# Nanobody mutations around a tryptophan of an Aha1-like protein

A tryptophan in a surface loop marks this binding site, and the starting nanobody lays its third complementarity-determining region (CDR3) against it. The target is a bacterial Activator of Hsp90 ATPase homologue 1/2-like C-terminal domain-containing protein.

Target sequence: MTTKSEKPVHVYRVHIKATPEAVWDAITKPEWIERYGYCARAEYDLRPGGKYQAFANTEMAQHGGPNVIIDGEVIEADPPRKLVQTWRILWDPEMKEEGFRRLTWEIEVSPYGITSLTVTHEVGDAPKTAAITSGAIKEAGGGWSYILSDLKTLLETGKTLSAA

Starting nanobody: EVQLVESGGGLVQPGRSLTLSCAASGFTLSGNETGWYRQAPGKQRELVAAIKDGVTNYADSVKGRFTISRDNAKNSIYLQMNSLRPEDTALYYCALRISFRAGPHRIYMGYWGQGTQVTVSS

This is the structural model for those sequences.
């Protein structure tokens, strides 16, 4: 029989025709973060031990949900190359109970000016978080794969996938 | 602040009935998925009954015995439990899933009450 002690790590990679600095800004600056993916307002204190928080939008706030919908802590920030953080969804009690998971962003540039963005999300022992962020749940969005595709389209064309 | 308050649990004999109530505050139940879940000791929480847009859904183990209903004027949902069995013994939770658009996606926010105990025993 097969054991199931596996603790998955999900890895996403996209290639973007933009500078590493532009990609870094799109990941870390609030005015960029709100423009793609789920369009969340989010903030980083970019130093070890600094907070990461994403906030409810106006519609969510009007319905009395939590103001902070995702949180975490910066472990390492090496701009424009690497960001390591913890990450936890707060809007769903089961995912909140699954707790913090490590999320790593890595930005590399080729000699030809193509930037590679890699997101590594450790989702072991967090099955509901894993399902949401991998895009396995229909109608919950496309997870990291969608977010990264949308980021790429925004940086390369000035418009997101839904706006195109 | 979203709050869900359950009531109506208790100790009952097999074959009897109970009605559970859940009052919601901080938002309106209509238009959102609401329902009842239960968790027996040592087991995962499982769906009992849900209602969304007038459509009800029941676990196979309770079909024909349990009825979910919603009173929008009182912002409440109910679970009528008939022909109770020992295997229905569990902590029963009122649950709400609010969904919002975020860009092109729906985001789900889930809320639970504290639960009300139902014990079916002679």
């Amino acid at each position: 029989m097969t054991t199931k002690s596996e603790k998955p790590v999900h890895v996403y990679r996209v290639h973007i025709k933009a500078t590493p600095e532009a990609v870094w800004d799109a990941i870390t600056k609030p005015e960029w973060i709100e423009r793609y993916g789920y369009c969340a307002r989010a903030e980083y204190d970019l130093r070890p031990g600094g907070k990461y928080q994403a906030f409810a939008n106006t519609e969510m706030a009007q319905h009395g949900g939590p103001n902070v919908i995702i949180d975490g802590e910066v472990i390492e920030a090496d701009p424009p190359r690497k960001l390591v953080q913890t990450w936890r969804i707060l809007w769903d009690p089961e995912m909140k109970e699954e707790g913090f998971r490590r999320l790593t962003w890595e930005i590399e540039v080729s000699p030809y000016g193509i930037t590679s963005l890699t997101v590594t999300h450790e989702v072991g022992d967090a099955p509901k978080t894993a399902a949401i962020t991998s895009g396995a749940i229909k109608e919950a969005g496309g997870g990291w794969s969608y977010i990264l595709s949308d980021l790429k389209t925004l940086l390369e064309t000035g418009k997101t996938l839904s706006a195109a | 602040e979203v709050q869900l308050v359950e009531s109506g649990g208790g100790l009952v004999q097999p074959g009897r009935s109970l009605t559970l109530s859940c009052a919601a505050s901080g938002f309106t139940l209509s238009g959102n998925e609401t329902g009842w879940y239960r968790q027996a000791p040592g087991k995962q929480r499982e769906l009992v009954a849900a209602i969304k847009d007038g459509v009800t859904n029941y676990a196979d183990s309770v079909k024909g015995r349990f009825t979910i209903s919603r009173d929008n004027a009182k912002n409440s949902i109910y679970l009528q439990m008939n022909s109770l069995r020992p295997e229905d013994t569990a902590l029963y939770y009122c649950a709400l899933r609010i969904s919002f658009r975020a860009g092109p996606h729906r985001i789900y926010m889930g809320y639970w009450g504290q639960g009300t105990q139902v014990t079916v025993s002679s």

All structures and outcomes here are computed predictions, and none was measured. Numbering runs sequentially along each chain, without an antibody scheme. Every mutation is in the binder, and each mutant is compared with the reference, the best design up to that point.

## 1. F100D, R101K and G110K

Problem: Do F100D, R101K and G110K together raise affinity?

Solution: No, predicted affinity falls, and the reference stays. There, binder Phe100 rests on target Glu59 and Met60, while the backbones of binder Arg101 and Gly110 hydrogen-bond to target Asn57 and Trp91, respectively. The mutant cannot be placed reliably, so losing the ring or crowding position 110 are only possible causes.

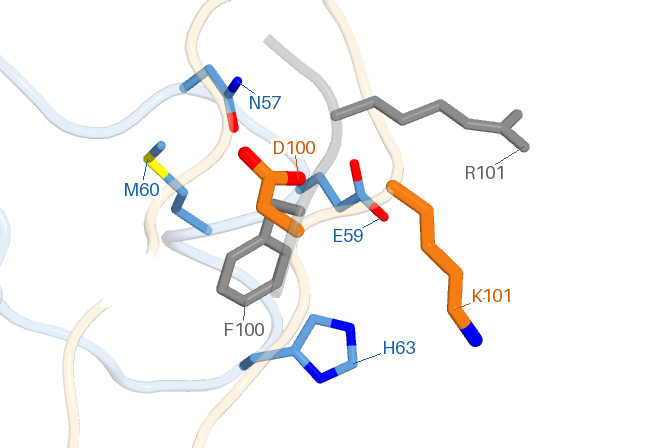
F100D and R101K laid onto the reference pose, with old side chains gray, new ones orange, and target Asn57, Glu59, Met60 and His63 blue. Throughout, dashed lines are the polar contacts of just the one model drawn; the text follows the consensus of the predictions, so the two can differ.

## 2. H105Q and M109L

Problem: For binding, is H105Q with M109L an upgrade or a downgrade?

Solution: A predicted upgrade, and both carry forward. Binder Gln105 gives up histidine's contact with target Tyr146, keeps Tyr38 and Gly141, and adds a hydrogen bond to the Gly141 backbone. Binder Leu109 retains target Met60 and Trp91 but loses Gly65. The amide's new bond may explain the gain.

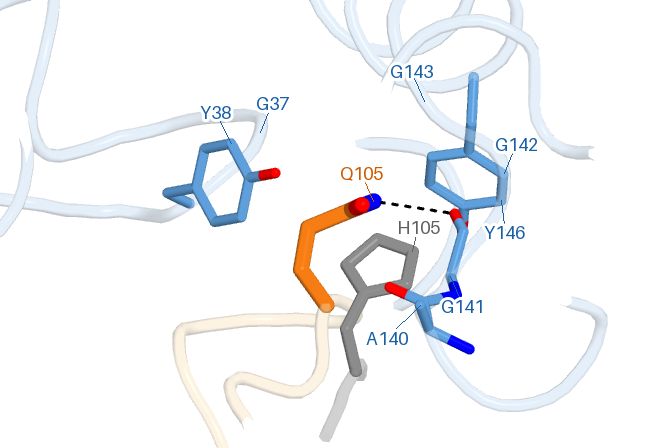
H105Q beside target Tyr38, Gly141 and Tyr146.

## 3. P104S and Y108L

Problem: Is P104S with Y108L favourable or unfavourable for binding?

Solution: Favourable in the model, making a new reference. Binder Ser104 stays against target Tyr146 and hydrogen-bonds to the Gly37 backbone through both main chain and hydroxyl, whereas proline has no donor. This may outweigh the change at binder position 108, where leucine loses tyrosine's contacts with target Glu139 and Ala140.

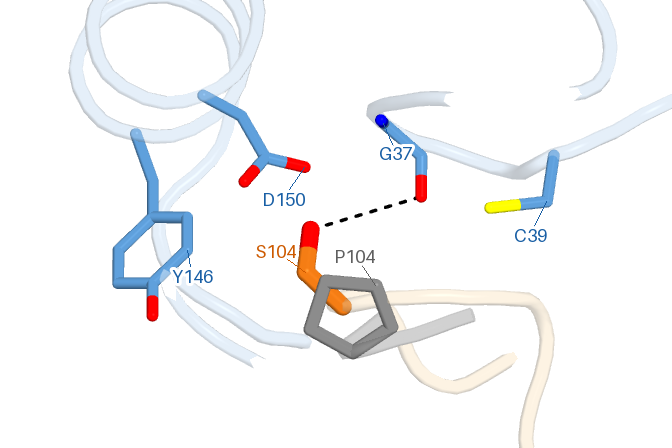
P104S near target Gly37 and Tyr146.

## 4. L109M

Problem: Is L109M a gain-of-affinity substitution?

Solution: Yes, predicted affinity improves, and methionine is kept. Its longer chain reaches target Gly65 as well as Met60 and Trp91. The pose shifts, shedding some contacts but forming salt bridges from binder Arg45, Lys52 and Arg97 to target Glu97, Glu139 and Asp92, respectively. This reversal suggests that H105Q drove mutant 2.

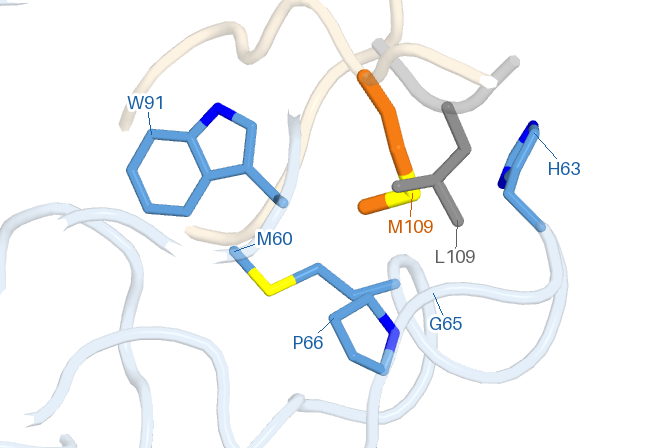
L109M among target Met60, Gly65 and Trp91.

## 5. R106H

Problem: Is R106H an upgrade or a downgrade for binding?

Solution: Neither; it is a predicted sideways move, and the reference stands. Both side chains only graze target Tyr38 and Glu139 to Gly141, so there is probably little to gain or lose.

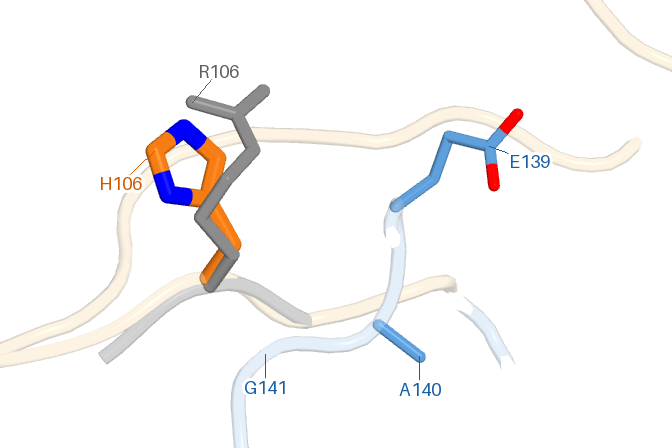
R106H beside target Glu139, Ala140 and Gly141.

## 6. F100W and L108F

Problem: Are F100W and L108F together favourable or unfavourable?

Solution: Strongly unfavourable for predicted binding, so neither is kept. Binder position 100 still meets target Glu59, Met60 and His63, and position 108 still meets target Trp91, Glu139 and Ala140. However, the salt bridges gained in mutant 4 disappear, perhaps because the larger rings alter how the nanobody sits.

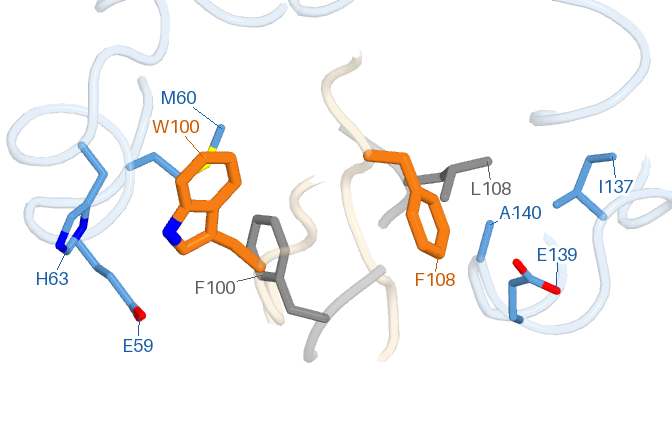
F100W and L108F with target Glu59, Met60, His63, Glu139 and Ala140.

## 7. R97K, S99K and R106H

Problem: Do R97K, S99K and R106H together increase affinity?

Solution: Yes, computed affinity rises, and all three carry forward. Binder Lys97 keeps the salt bridges to target Asp92 and Glu94, without arginine's close approach to the positive target Lys128. Binder His106 settles against target Ala140 with a backbone hydrogen bond, while binder Lys99 loses serine's bond to target Glu139. Reduced repulsion plausibly contributes.

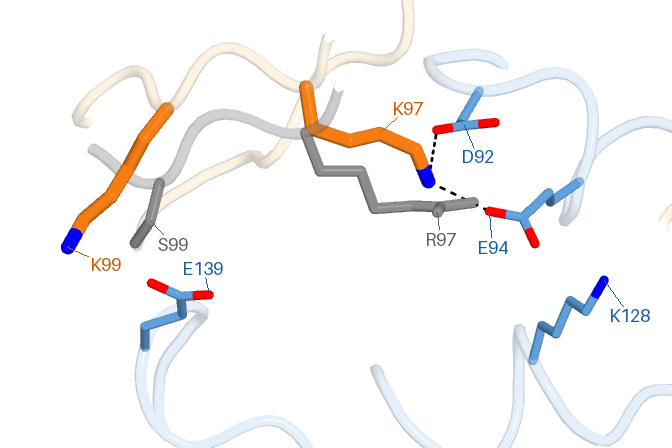
R97K and S99K with target Asp92, Glu94, Lys128 and Glu139.

## 8. H106G and G110S

Problem: Does H106G with G110S upgrade or downgrade binding?

Solution: A large predicted downgrade, and both are dropped. Binder Gly106 keeps the backbone bond to target Ala140 but has no side chain to pack there. Binder Ser110 still bonds to target Trp91 and now presses on Asp92. Its added bulk may displace the framework, since binder Tyr37 and Arg45 lose target Glu94 and Glu97.

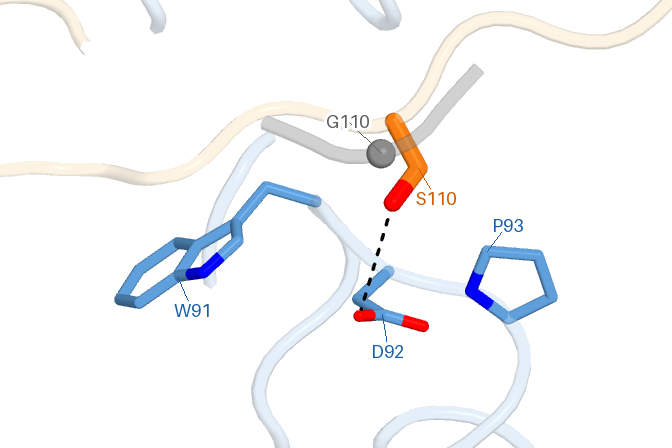
G110S beside target Trp91, Asp92 and Pro93.

## 9. S104D, L108P and G110R

Problem: Is combining S104D, L108P and G110R favourable or unfavourable?

Solution: Very unfavourable for modelled binding; the reference holds. Binder Asp104 trades the bonds to target Gly37 for others to Tyr146 and Ser162, and binder Pro108 moves from target Glu139 to Trp91 and Ala140. Binder Arg110 loses the backbone bonds to target Trp91 and Asp92. Any of these could contribute.

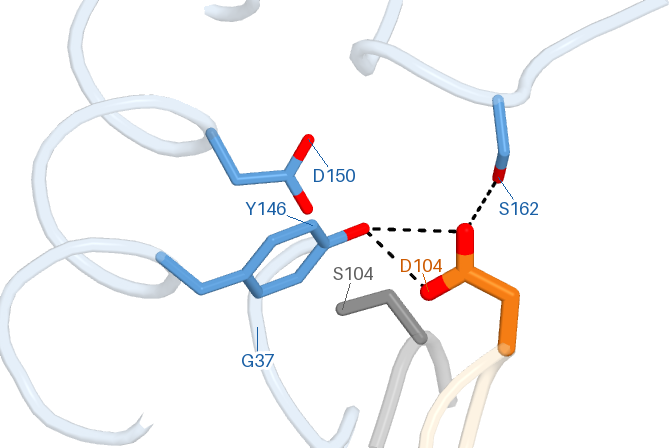
S104D near target Gly37, Tyr146, Asp150 and Ser162.

## 10. I107V

Problem: Is I107V a gain-of-affinity substitution?

Solution: No, it reduces predicted affinity, and isoleucine stays. Valine touches the same target residues, Tyr38, Met60 and Trp91, but with one carbon fewer it probably fills this hydrophobic patch less well.

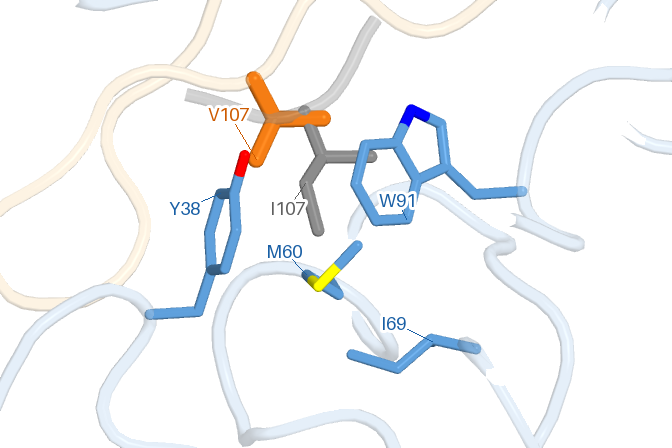
I107V among target Tyr38, Met60, Ile69 and Trp91.

## 11. K99S

Problem: For binding, is K99S an upgrade or a downgrade?

Solution: Neither; the prediction is about level, so lysine remains. Serine regains its hydrogen bond to the backbone of target Glu139, which lysine only brushes, while other contacts come and go. With R106H also neutral alone, R97K becomes the likeliest source of mutant 7's gain, though it is not tested alone.

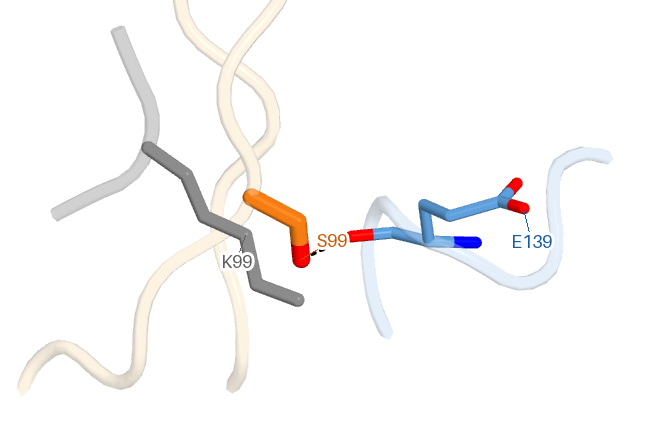
K99S beside target Glu139.

## 12. I107E

Problem: Is I107E favourable or unfavourable for binding?

Solution: Highly unfavourable in the prediction, and it is discarded. Binder Ile107 nestles against target Tyr38, Met60 and Trp91, whereas the mutant has no dependable pose. Burying a carboxylate in that nonpolar patch would probably be costly.

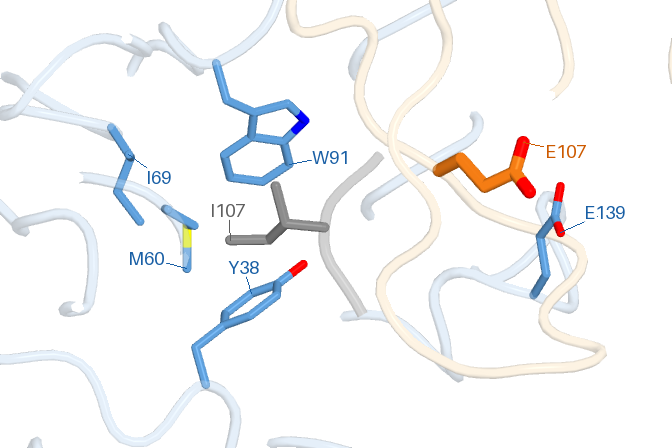
I107E laid onto the reference pose, near target Tyr38, Met60 and Trp91.

## 13. K99R and H106L

Problem: Does K99R with H106L bring a gain in affinity?

Solution: No, expected affinity drops, and the reference is unchanged. Binder Arg99 only skims target Ile137 and Lys138, much as lysine skims Glu139. Binder Leu106 still lies against target Ala140 but loses the backbone hydrogen bond, which may account for part of the decline.

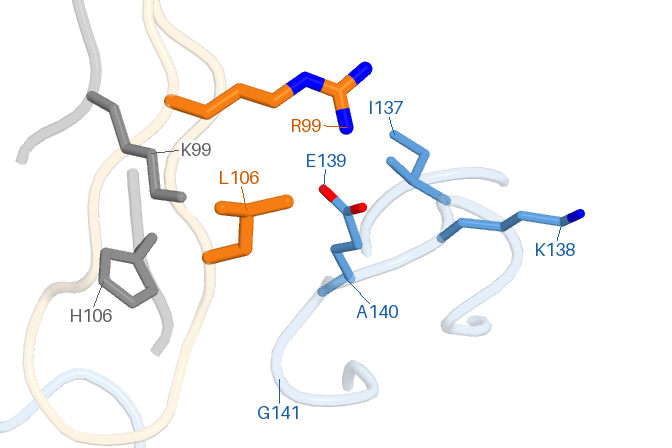
K99R and H106L along target Ile137 to Gly141.

## 14. L108Q and G110P

Problem: Is L108Q with G110P an upgrade or a downgrade?

Solution: A steep downgrade in predicted binding; neither carries forward. Binder Gln108 loosens leucine's contact with target Glu139. Binder Pro110 touches target Asp92 but loses the backbone bonds to it and Trp91. Proline's rigid ring and missing amide hydrogen are plausible causes, although glutamine may share the blame.

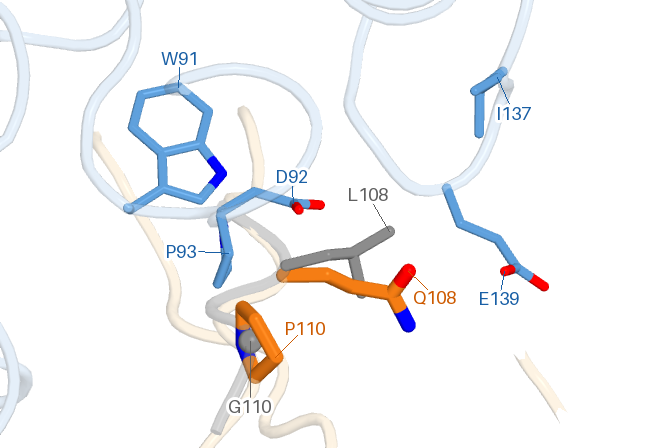
L108Q and G110P with target Trp91, Asp92 and Glu139.

## 15. R101V and Y111S

Problem: Are R101V and Y111S together favourable or unfavourable?

Solution: Markedly unfavourable for computed binding, so the reference stays. Binder Val101 loses the backbone bond to target Asn57. Binder Ser111 makes no lasting contact where tyrosine covers target His63 and Gly65, probably because it is too short. The two effects cannot be separated.

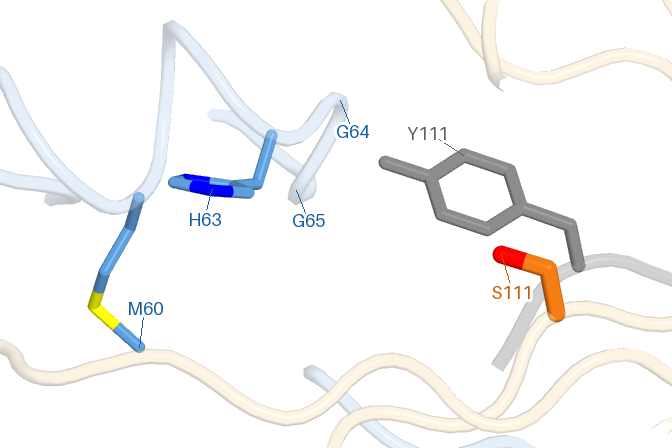
Y111S near target His63, Gly64 and Gly65.

## What this target wants from a binder

Mutant 7 is the best design overall, with far better predicted binding than the start and a confidently modelled interface. It carries R97K, S99K, P104S, H105Q, R106H and Y108L.

Final nanobody: EVQLVESGGGLVQPGRSLTLSCAASGFTLSGNETGWYRQAPGKQRELVAAIKDGVTNYADSVKGRFTISRDNAKNSIYLQMNSLRPEDTALYYCALKIKFRAGSQHILMGYWGQGTQVTVSS

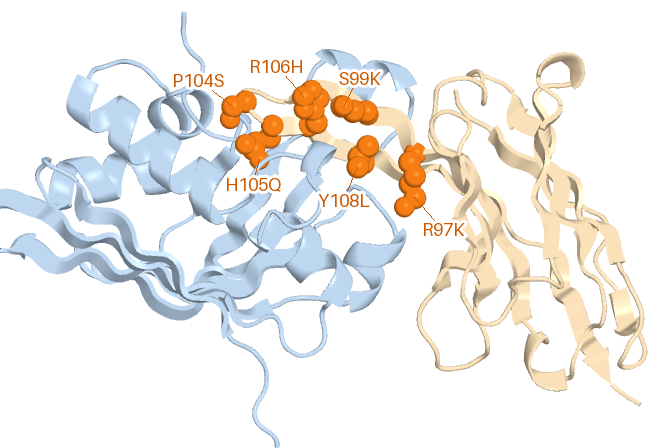
The final complex, with the target pale blue, the binder pale orange and side chains that differ from the start as orange spheres.

The predictions favour a hydrophobic centre against target Met60 and Trp91. Single mutations support isoleucine over valine or glutamate at binder position 107, and methionine over leucine at 109.

Evidence elsewhere comes mostly from combined mutations and is less certain. It favours binder Gly110 for backbone pairing with target Trp91, and the rings of binder Phe100 and Tyr111 around target His63. Polar Ser104 and Gln105 on the binder appear to suit target Gly37 and Tyr38. Positive charges at binder positions 45, 52 and 97 complement target Glu97, Glu139, Asp92 and Glu94. Binder position 99 accepts serine or lysine, and 106 arginine or histidine.

The predictions argue against shrinking or charging binder position 107, enlarging 100 and 108 together, and replacing Gly110, since every combination that removes that glycine ranks lower.